# Editing a helical minibinder against a phosphopantetheine-binding protein

The target is a phosphopantetheine-binding protein from Flavobacterium psychroterrae, or possibly one domain of it: QYVAPVTDLEIELVKIWQEVLGVETIGITDNFFELGGHSLSATVVINKIMKSLNIEISLRDFLFKNDIRGIAEVISEREWLTTEVSFKNEIII

The starting design is a 90-residue minibinder: SIHQEVENFYRELDQDDLNGAERKAKNLRRRNRKKLVKVRAAMAKLAGKKSKKALAEMAALELAEAMTIADIIALTIQLKKIAREKAARQ

Predicted starting complex, target first:
């Protein structure tokens, strides 16, 4: 049922969704659209994530991963990939 | 709970307002479904084209597709909540 945020990323995502949706309690497995989300509110969330966390998320990501756990996984996967590329470049140089 | 809070909105509507909300949501969903068909048809015509203009047009259409799908999902959920409330009143 309710799944509390654990990581700093999840906590920040909950705060952003709370601001945009006007919902007091959000679990990380709660469906964005079940909470009253739609295309425009998703766009506002995406923009807040970019401004607050400097992380770009597409609306397609929202359609595919409609909850905070899923979005956090996409973000974490991308951060891991970016770190791996940087490490490989350092070795070459 | 979160589900109860959202369902309570429709529970507070009288029957005329509930029917009106249902009609509006159905009409909007129908419009979005028609728009989705048109957007996808336009995307199909641009498939494989690599000019700067075609690529920019495709990007705009991809965003339009995603927004349209998101709204169809949102409206489908609204209609399920309305149907549940109507069933509860019977």
């Amino acid at each position: 049922q309710y799944v509390a945020p654990v990581t700093d990323l999840e906590i920040e995502l909950v705060k952003i969704w709370q601001e945009v949706l006007g919902v007091e309690t959000i679990g990380i497995t709660d469906n964005f659209f079940e909470l009253g989300g739609h295309s425009l509110s998703a766009t506002v969330v995406i923009n807040k994530i970019m401004k607050s966390l400097n992380i770009e998320i597409s609306l397609r990501d929202f359609l595919f991963k409609n909850d905070i756990r899923g979005i956090a996984e996409v973000i974490s996967e991308r951060e891991w990939l970016t770190t791996e590329v940087s490490f490989k470049n350092e070795i070459i140089i | 709970s979160i589900h109860q809070e959202v369902e309570n909105f429709y529970r507070e509507l009288d029957q005329d307002d509930l029917n009106g909300a249902e009609r509006k949501a159905k009409n909007l969903r129908r419009r979005n479904r028609k728009k989705l068909v048109k957007v996808r048809a336009a995307m199909a015509k641009l498939a494989g084209k690599k000019s700067k203009k075609a690529l920019a047009e495709m990007a705009a259409l991809e965003l339009a597709e995603a927004m349209t799908i998101a709204d169809i999902i949102a409206l489908t959920i609204q209609l399920k909540k309305i149907a549940r409330e109507k069933a509860a009143r019977q």

The site on the target includes helical residues F33, E34 and L35, a loop from G36 to H38, and then S39, L40, L59, R60 and L63, again in helices. The binder starts with its third helix across this surface and its first helix touching target L35. All structures and binding outcomes here are predicted rather than measured. Each design is compared with its parent, the best design up to that point.

## I73V and I77F

In the binder's third helix, I73 rests on target F33, and I77 on F33 and E34. For predicted binding, the pair of edits is very harmful. The variant finds no reliable placement on the target. Valine may leave a gap beside F33, or the new phenyl ring may crowd it.

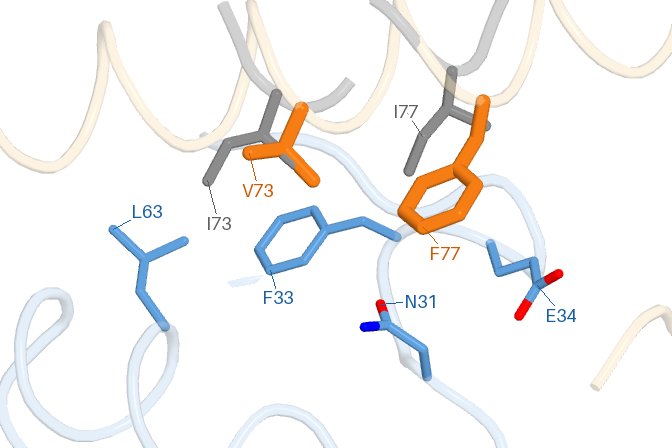
I77F and I73V near target N31, F33, E34 and L63, with old side chains gray, new ones orange and target residues blue. The close-ups each come from a single predicted structure, whose polar contacts are dashed; only those that persist from model to model count as bonds in the text.

## I2K and D71N

Binder I2, in the first helix, touches target L35, while D71, in the third, hydrogen bonds to the backbone and side chain of target S39. These edits make for a far worse binder in the model, with no dependable docking. Asparagine keeps aspartate's shape but lacks its charge, which could weaken the S39 bonds, and lysine is a poorer partner for leucine.

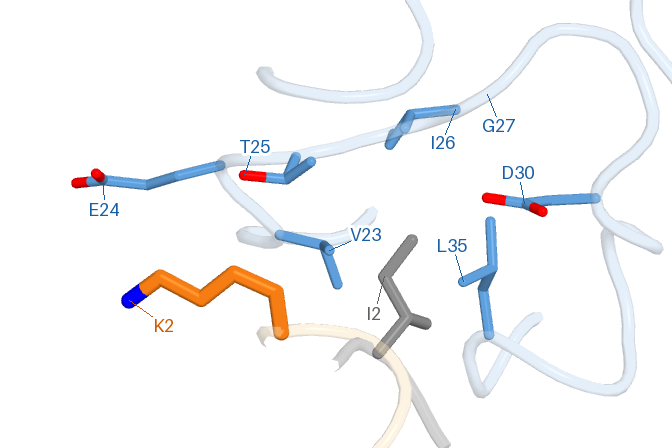
I2K among target residues including T25, D30 and L35.

## R11K and E62D

Binder R11, in the first helix, has no lasting target contact, and E62, in the third, only grazes target R60. In this binder, the edits boost predicted binding, and the design becomes the parent. D62 lies against R60, forming a salt bridge and a backbone hydrogen bond, and binder A66 now reaches R60 too. K11 stays out of the interface. The shorter acid plausibly suits R60 in this pose, though its effect is not isolated.

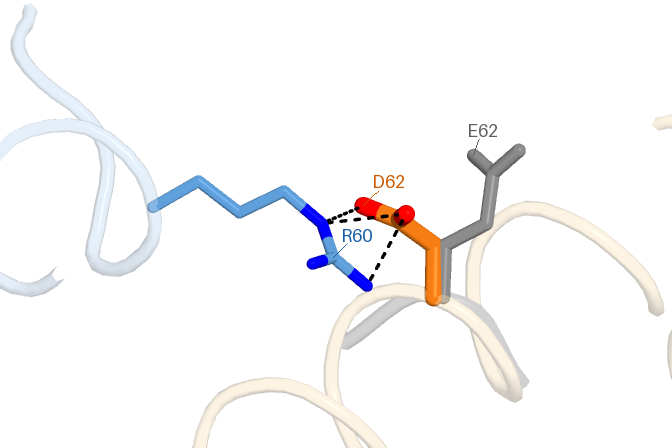
E62D beside target R60.

## V6A and A70W

Binder V6, in the first helix, touches target L35, and A70, in the third, sits against F33 and S39. The computed verdict is a badly impaired binder. A6 merely brushes target E34, whereas W70 reaches F32, F33, H38, S39, A42, L59, F62 and L63 and hydrogen bonds to the L59 backbone. Broader contact need not mean better fit: the indole may be too bulky, or the lost valine packing may matter.

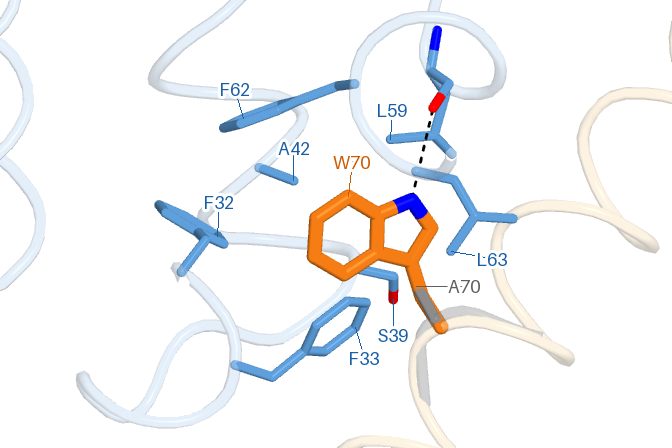
A70W among target residues including F33, S39, L59 and L63.

## I2L and D71E

In the parent, binder I2 touches target T25 and L35, and D71 keeps its hydrogen bonds to S39. The edits are predicted to be very harmful to binding, and no convincing complex forms. Glutamate retains the charge but lengthens the side chain. Taken with D71N, this suggests that S39 needs both aspartate's charge and its reach, although both designs also change I2.

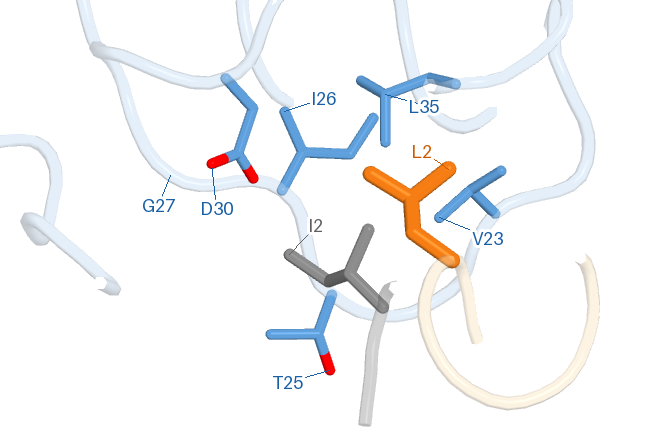
I2L, laid onto the parent's pose, near target residues including T25 and L35.

## D62W and A70W

Binder D62 forms a salt bridge with target R60, and A70 lies against F33 and S39. Two tryptophans make for a far worse predicted binder, whose position on the target is uncertain. This second setback with W70 fits a need for a small residue there, but removing the acid at 62 may contribute.

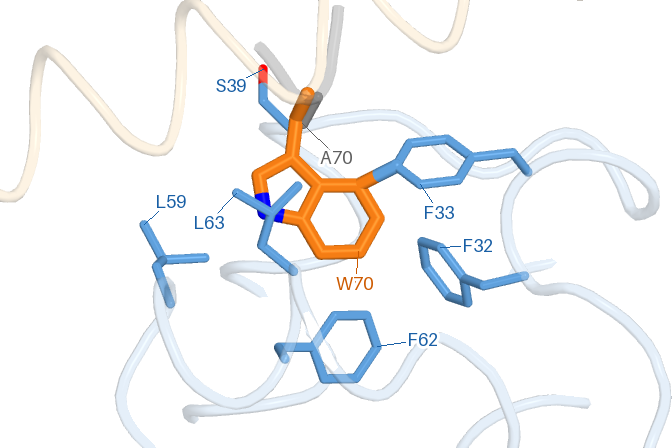
A70W with target F32, F33, S39, L59, F62 and L63.

## K35L and K53A

Neither binder K35, in the second helix, nor K53, in the third, touches the target consistently. Together the edits greatly boost modelled binding, and both are carried forward in the new parent.

The new side chains also stay out of the interface, but the pose shifts: in the first helix, H3 and Q4 now meet target L40, and V6 meets H38. Direct contacts at the edited positions cannot explain the gain. Leucine and alanine both favor helices and may settle the bundle into a better-fitting shape.

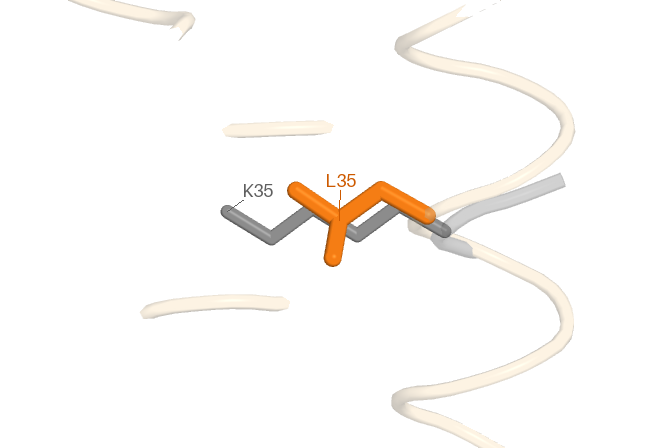
K35L, with no target residue close enough to draw.

## Y10S and I73W

Binder Y10, in the first helix, covers G36 and H38 of the target loop, and I73 rests on F33. The predicted verdict is a severely impaired binder. S10 hardly reaches H38. W73 keeps F33 and, along with A70, picks up target L63, but V6 loses H38 and A66 loses R60. Serine probably leaves the loop poorly covered, and tryptophan may nudge the helices out of position.

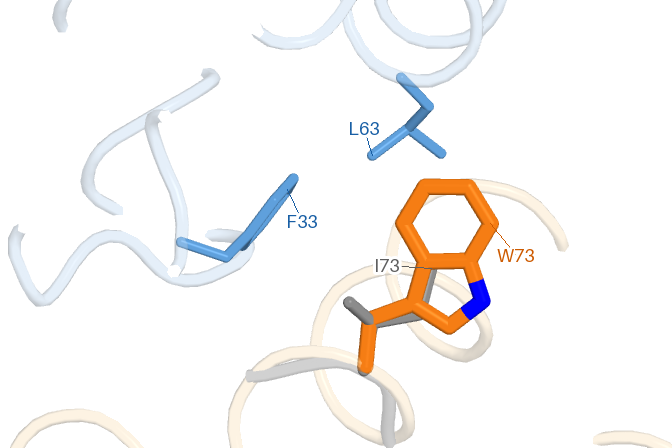
I73W beside target F33 and L63.

## E65V and K81L

On the binder's third helix, E65 forms a salt bridge with target R60, while K81 lies along E34 and hydrogen bonds to its backbone. For computed binding, replacing them is very harmful. No well-defined complex emerges. Aliphatic side chains can supply neither polar interaction, so the helix may lose its hold at both ends of the site.

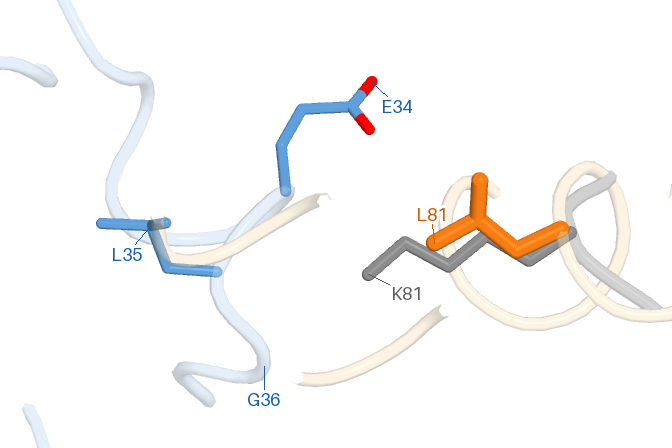
K81L, laid onto the parent's pose, near target E34, L35 and G36.

## A53S and I69K

Binder A53 makes no steady contact, and I69, in the third helix, leans on target L63. The edits make for an essentially unchanged binder in the prediction, so the parent stays. S53 remains outside the interface and K69 only skims L63, suggesting that close packing here contributes little.

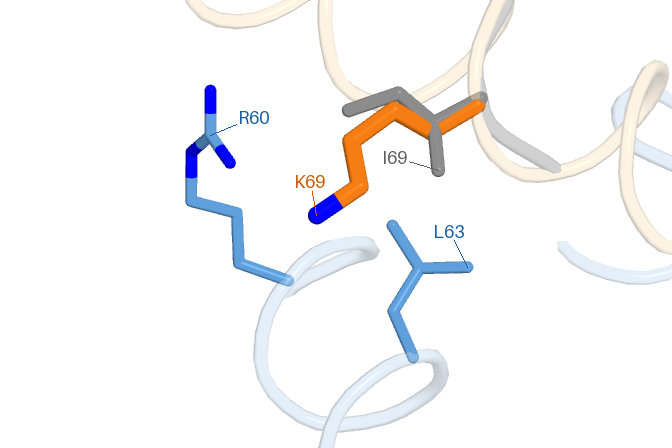
I69K near target R60 and L63.

## K11R and D62E

These edits restore two starting residues. Binder K11 has no regular partner, while D62 holds target R60 by a salt bridge and a backbone hydrogen bond. The reversal does not appreciably alter predicted binding, and the parent is kept. E62 just grazes R60, and A66 loses that contact. The earlier benefit seems to depend on context, perhaps mattering less once the first helix is better engaged.

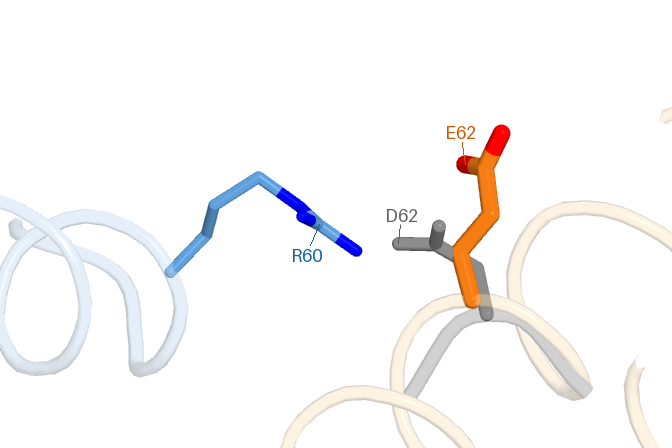
D62E beside target R60.

## Y10K and A66N

Binder Y10 lies over target G36 and H38, and A66, in the third helix, against L59 and R60. The modelled verdict is an impaired binder. K10 keeps both loop contacts and N66 adds L63, but D62 loses its backbone hydrogen bond to R60. A polar amide may sit poorly between leucines, and lysine may be an imperfect substitute for a flat ring.

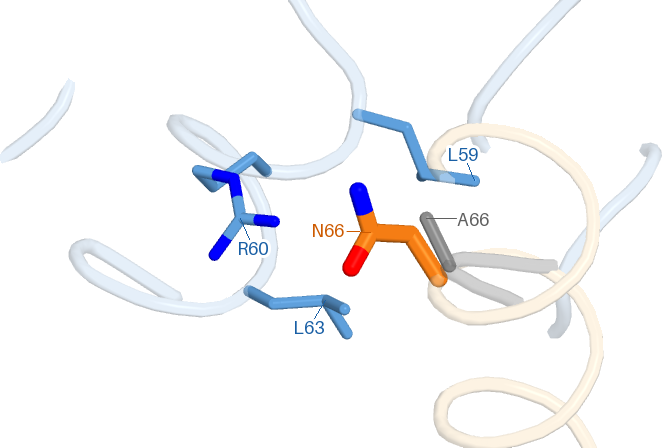
A66N with target L59, R60 and L63.

## D62S and I69L

Binder D62 pairs with target R60, and I69 touches L63. For predicted binding, the edits are of little consequence, and neither is kept. S62 preserves the backbone hydrogen bond and trades the salt bridge for a hydrogen bond, while L69 brushes R60 and L63. A charge at 62 appears dispensable in this parent.

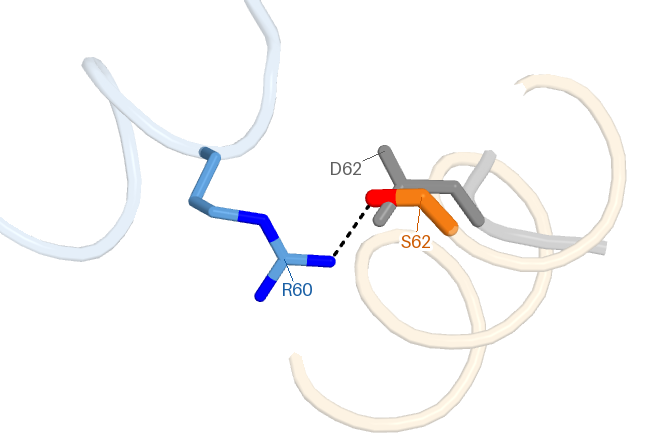
D62S beside target R60.

## Y10D and E65F

Binder Y10 covers target G36 and H38, and E65 pairs with the charge of R60. These edits make for a far worse computed binder. D10 scarcely touches the loop, and F65 lies against R60 without a salt bridge. V6 also loses H38, and D62 its backbone hydrogen bond to R60. Loosening two parts of the interface at once probably accounts for the drop.

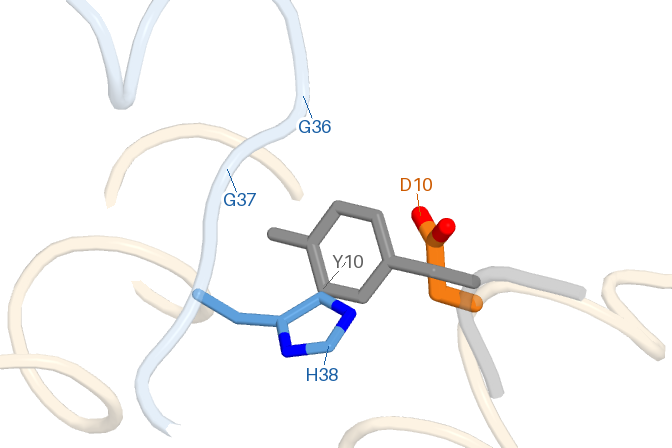
Y10D near target G36, G37 and H38.

## D71G and A74L

Binder D71 sits against target S39 and hydrogen bonds to it, while A74, a helical turn away, touches H38. The edits sharply reduce expected binding, leaving no trustworthy pose. Glycine removes the hydrogen-bonding side chain and tends to destabilize helices, and leucine may not fit so close to the loop.

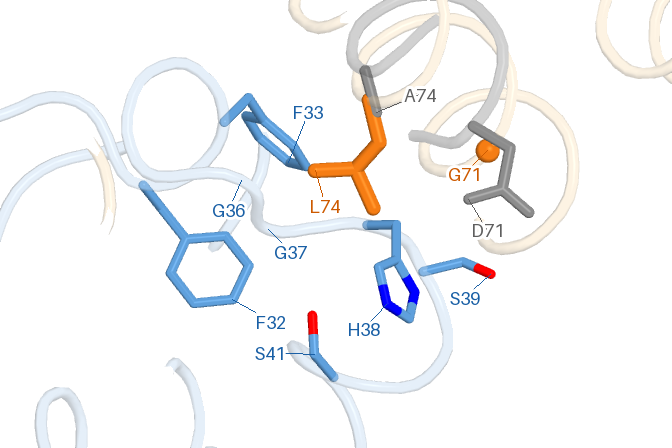
A74L and D71G, laid onto the parent's pose, near target residues including F33, H38 and S39.

## Y10I and I73K

Binder Y10 contacts target G36 and H38, and I73 contacts F33. The predicted verdict is a greatly impaired binder, with no settled position on the target. Lysine would bring a charge against the hydrophobic F33 ring, and branched isoleucine may cover the loop less well than tyrosine.

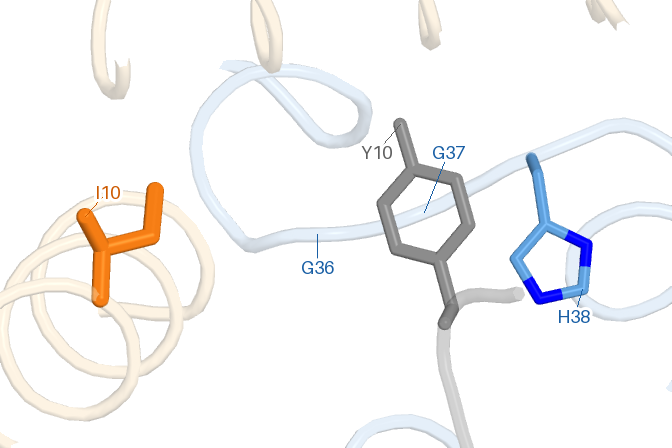
Y10I, laid onto the parent's pose, near target G36, G37 and H38.

## Y10L and M67E

Binder Y10 lies on the target loop, while M67, in the third helix, spans S39 and L59. For modelled binding, the edits are very harmful, and the binder cannot be placed reliably. Burying a carboxylate beside L59 is likely to be costly, and losing the tyrosine ring may add to that.

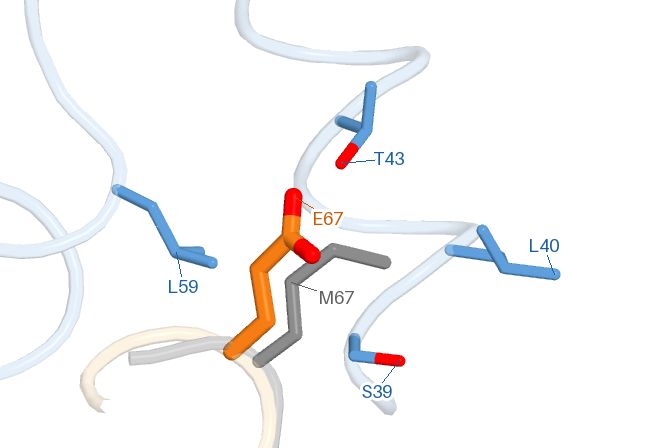
M67E, laid onto the parent's pose, near target S39, L40, T43 and L59.

## The final design: R11K, K35L, K53A and E62D

The best design has a confidently modelled interface and is predicted to bind far better than the start: SIHQEVENFYKELDQDDLNGAERKAKNLRRRNRKLLVKVRAAMAKLAGKKSKAALAEMAALDLAEAMTIADIIALTIQLKKIAREKAARQ

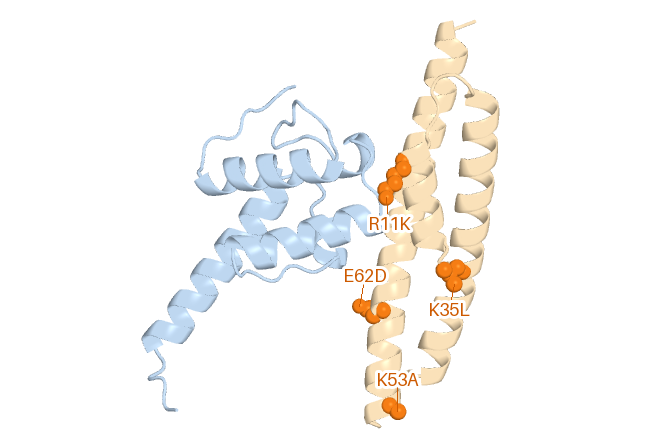
The final complex, with the target pale blue, the binder pale orange and side chains that differ from the start as orange spheres.

## What this target wants from a binder

Because every edit came in a pair, preferences at single positions are inferences. The predictions favor a third helix with aspartate at 71 to hydrogen bond to target S39, small side chains at 66, 70 and 74, and medium-sized hydrophobic ones at 67, 73 and 77 against target L59 and F33. Flanking these, binder E65 and K81 provide polar contacts with target R60 and E34. Position 69 is more forgiving, and 62 accepts aspartate, glutamate or serine in the final pose.

They also favor a first helix lying against target H38 and L40, with tyrosine at 10 over the loop, a pose seen with leucine at binder position 35 and alanine at 53, both outside the interface. They disfavor enlarging the interface alanines, placing aromatic bulk or charge in the hydrophobic positions facing F33, putting an acid at 67, and giving up Y10, D71 or the flanking E65 and K81.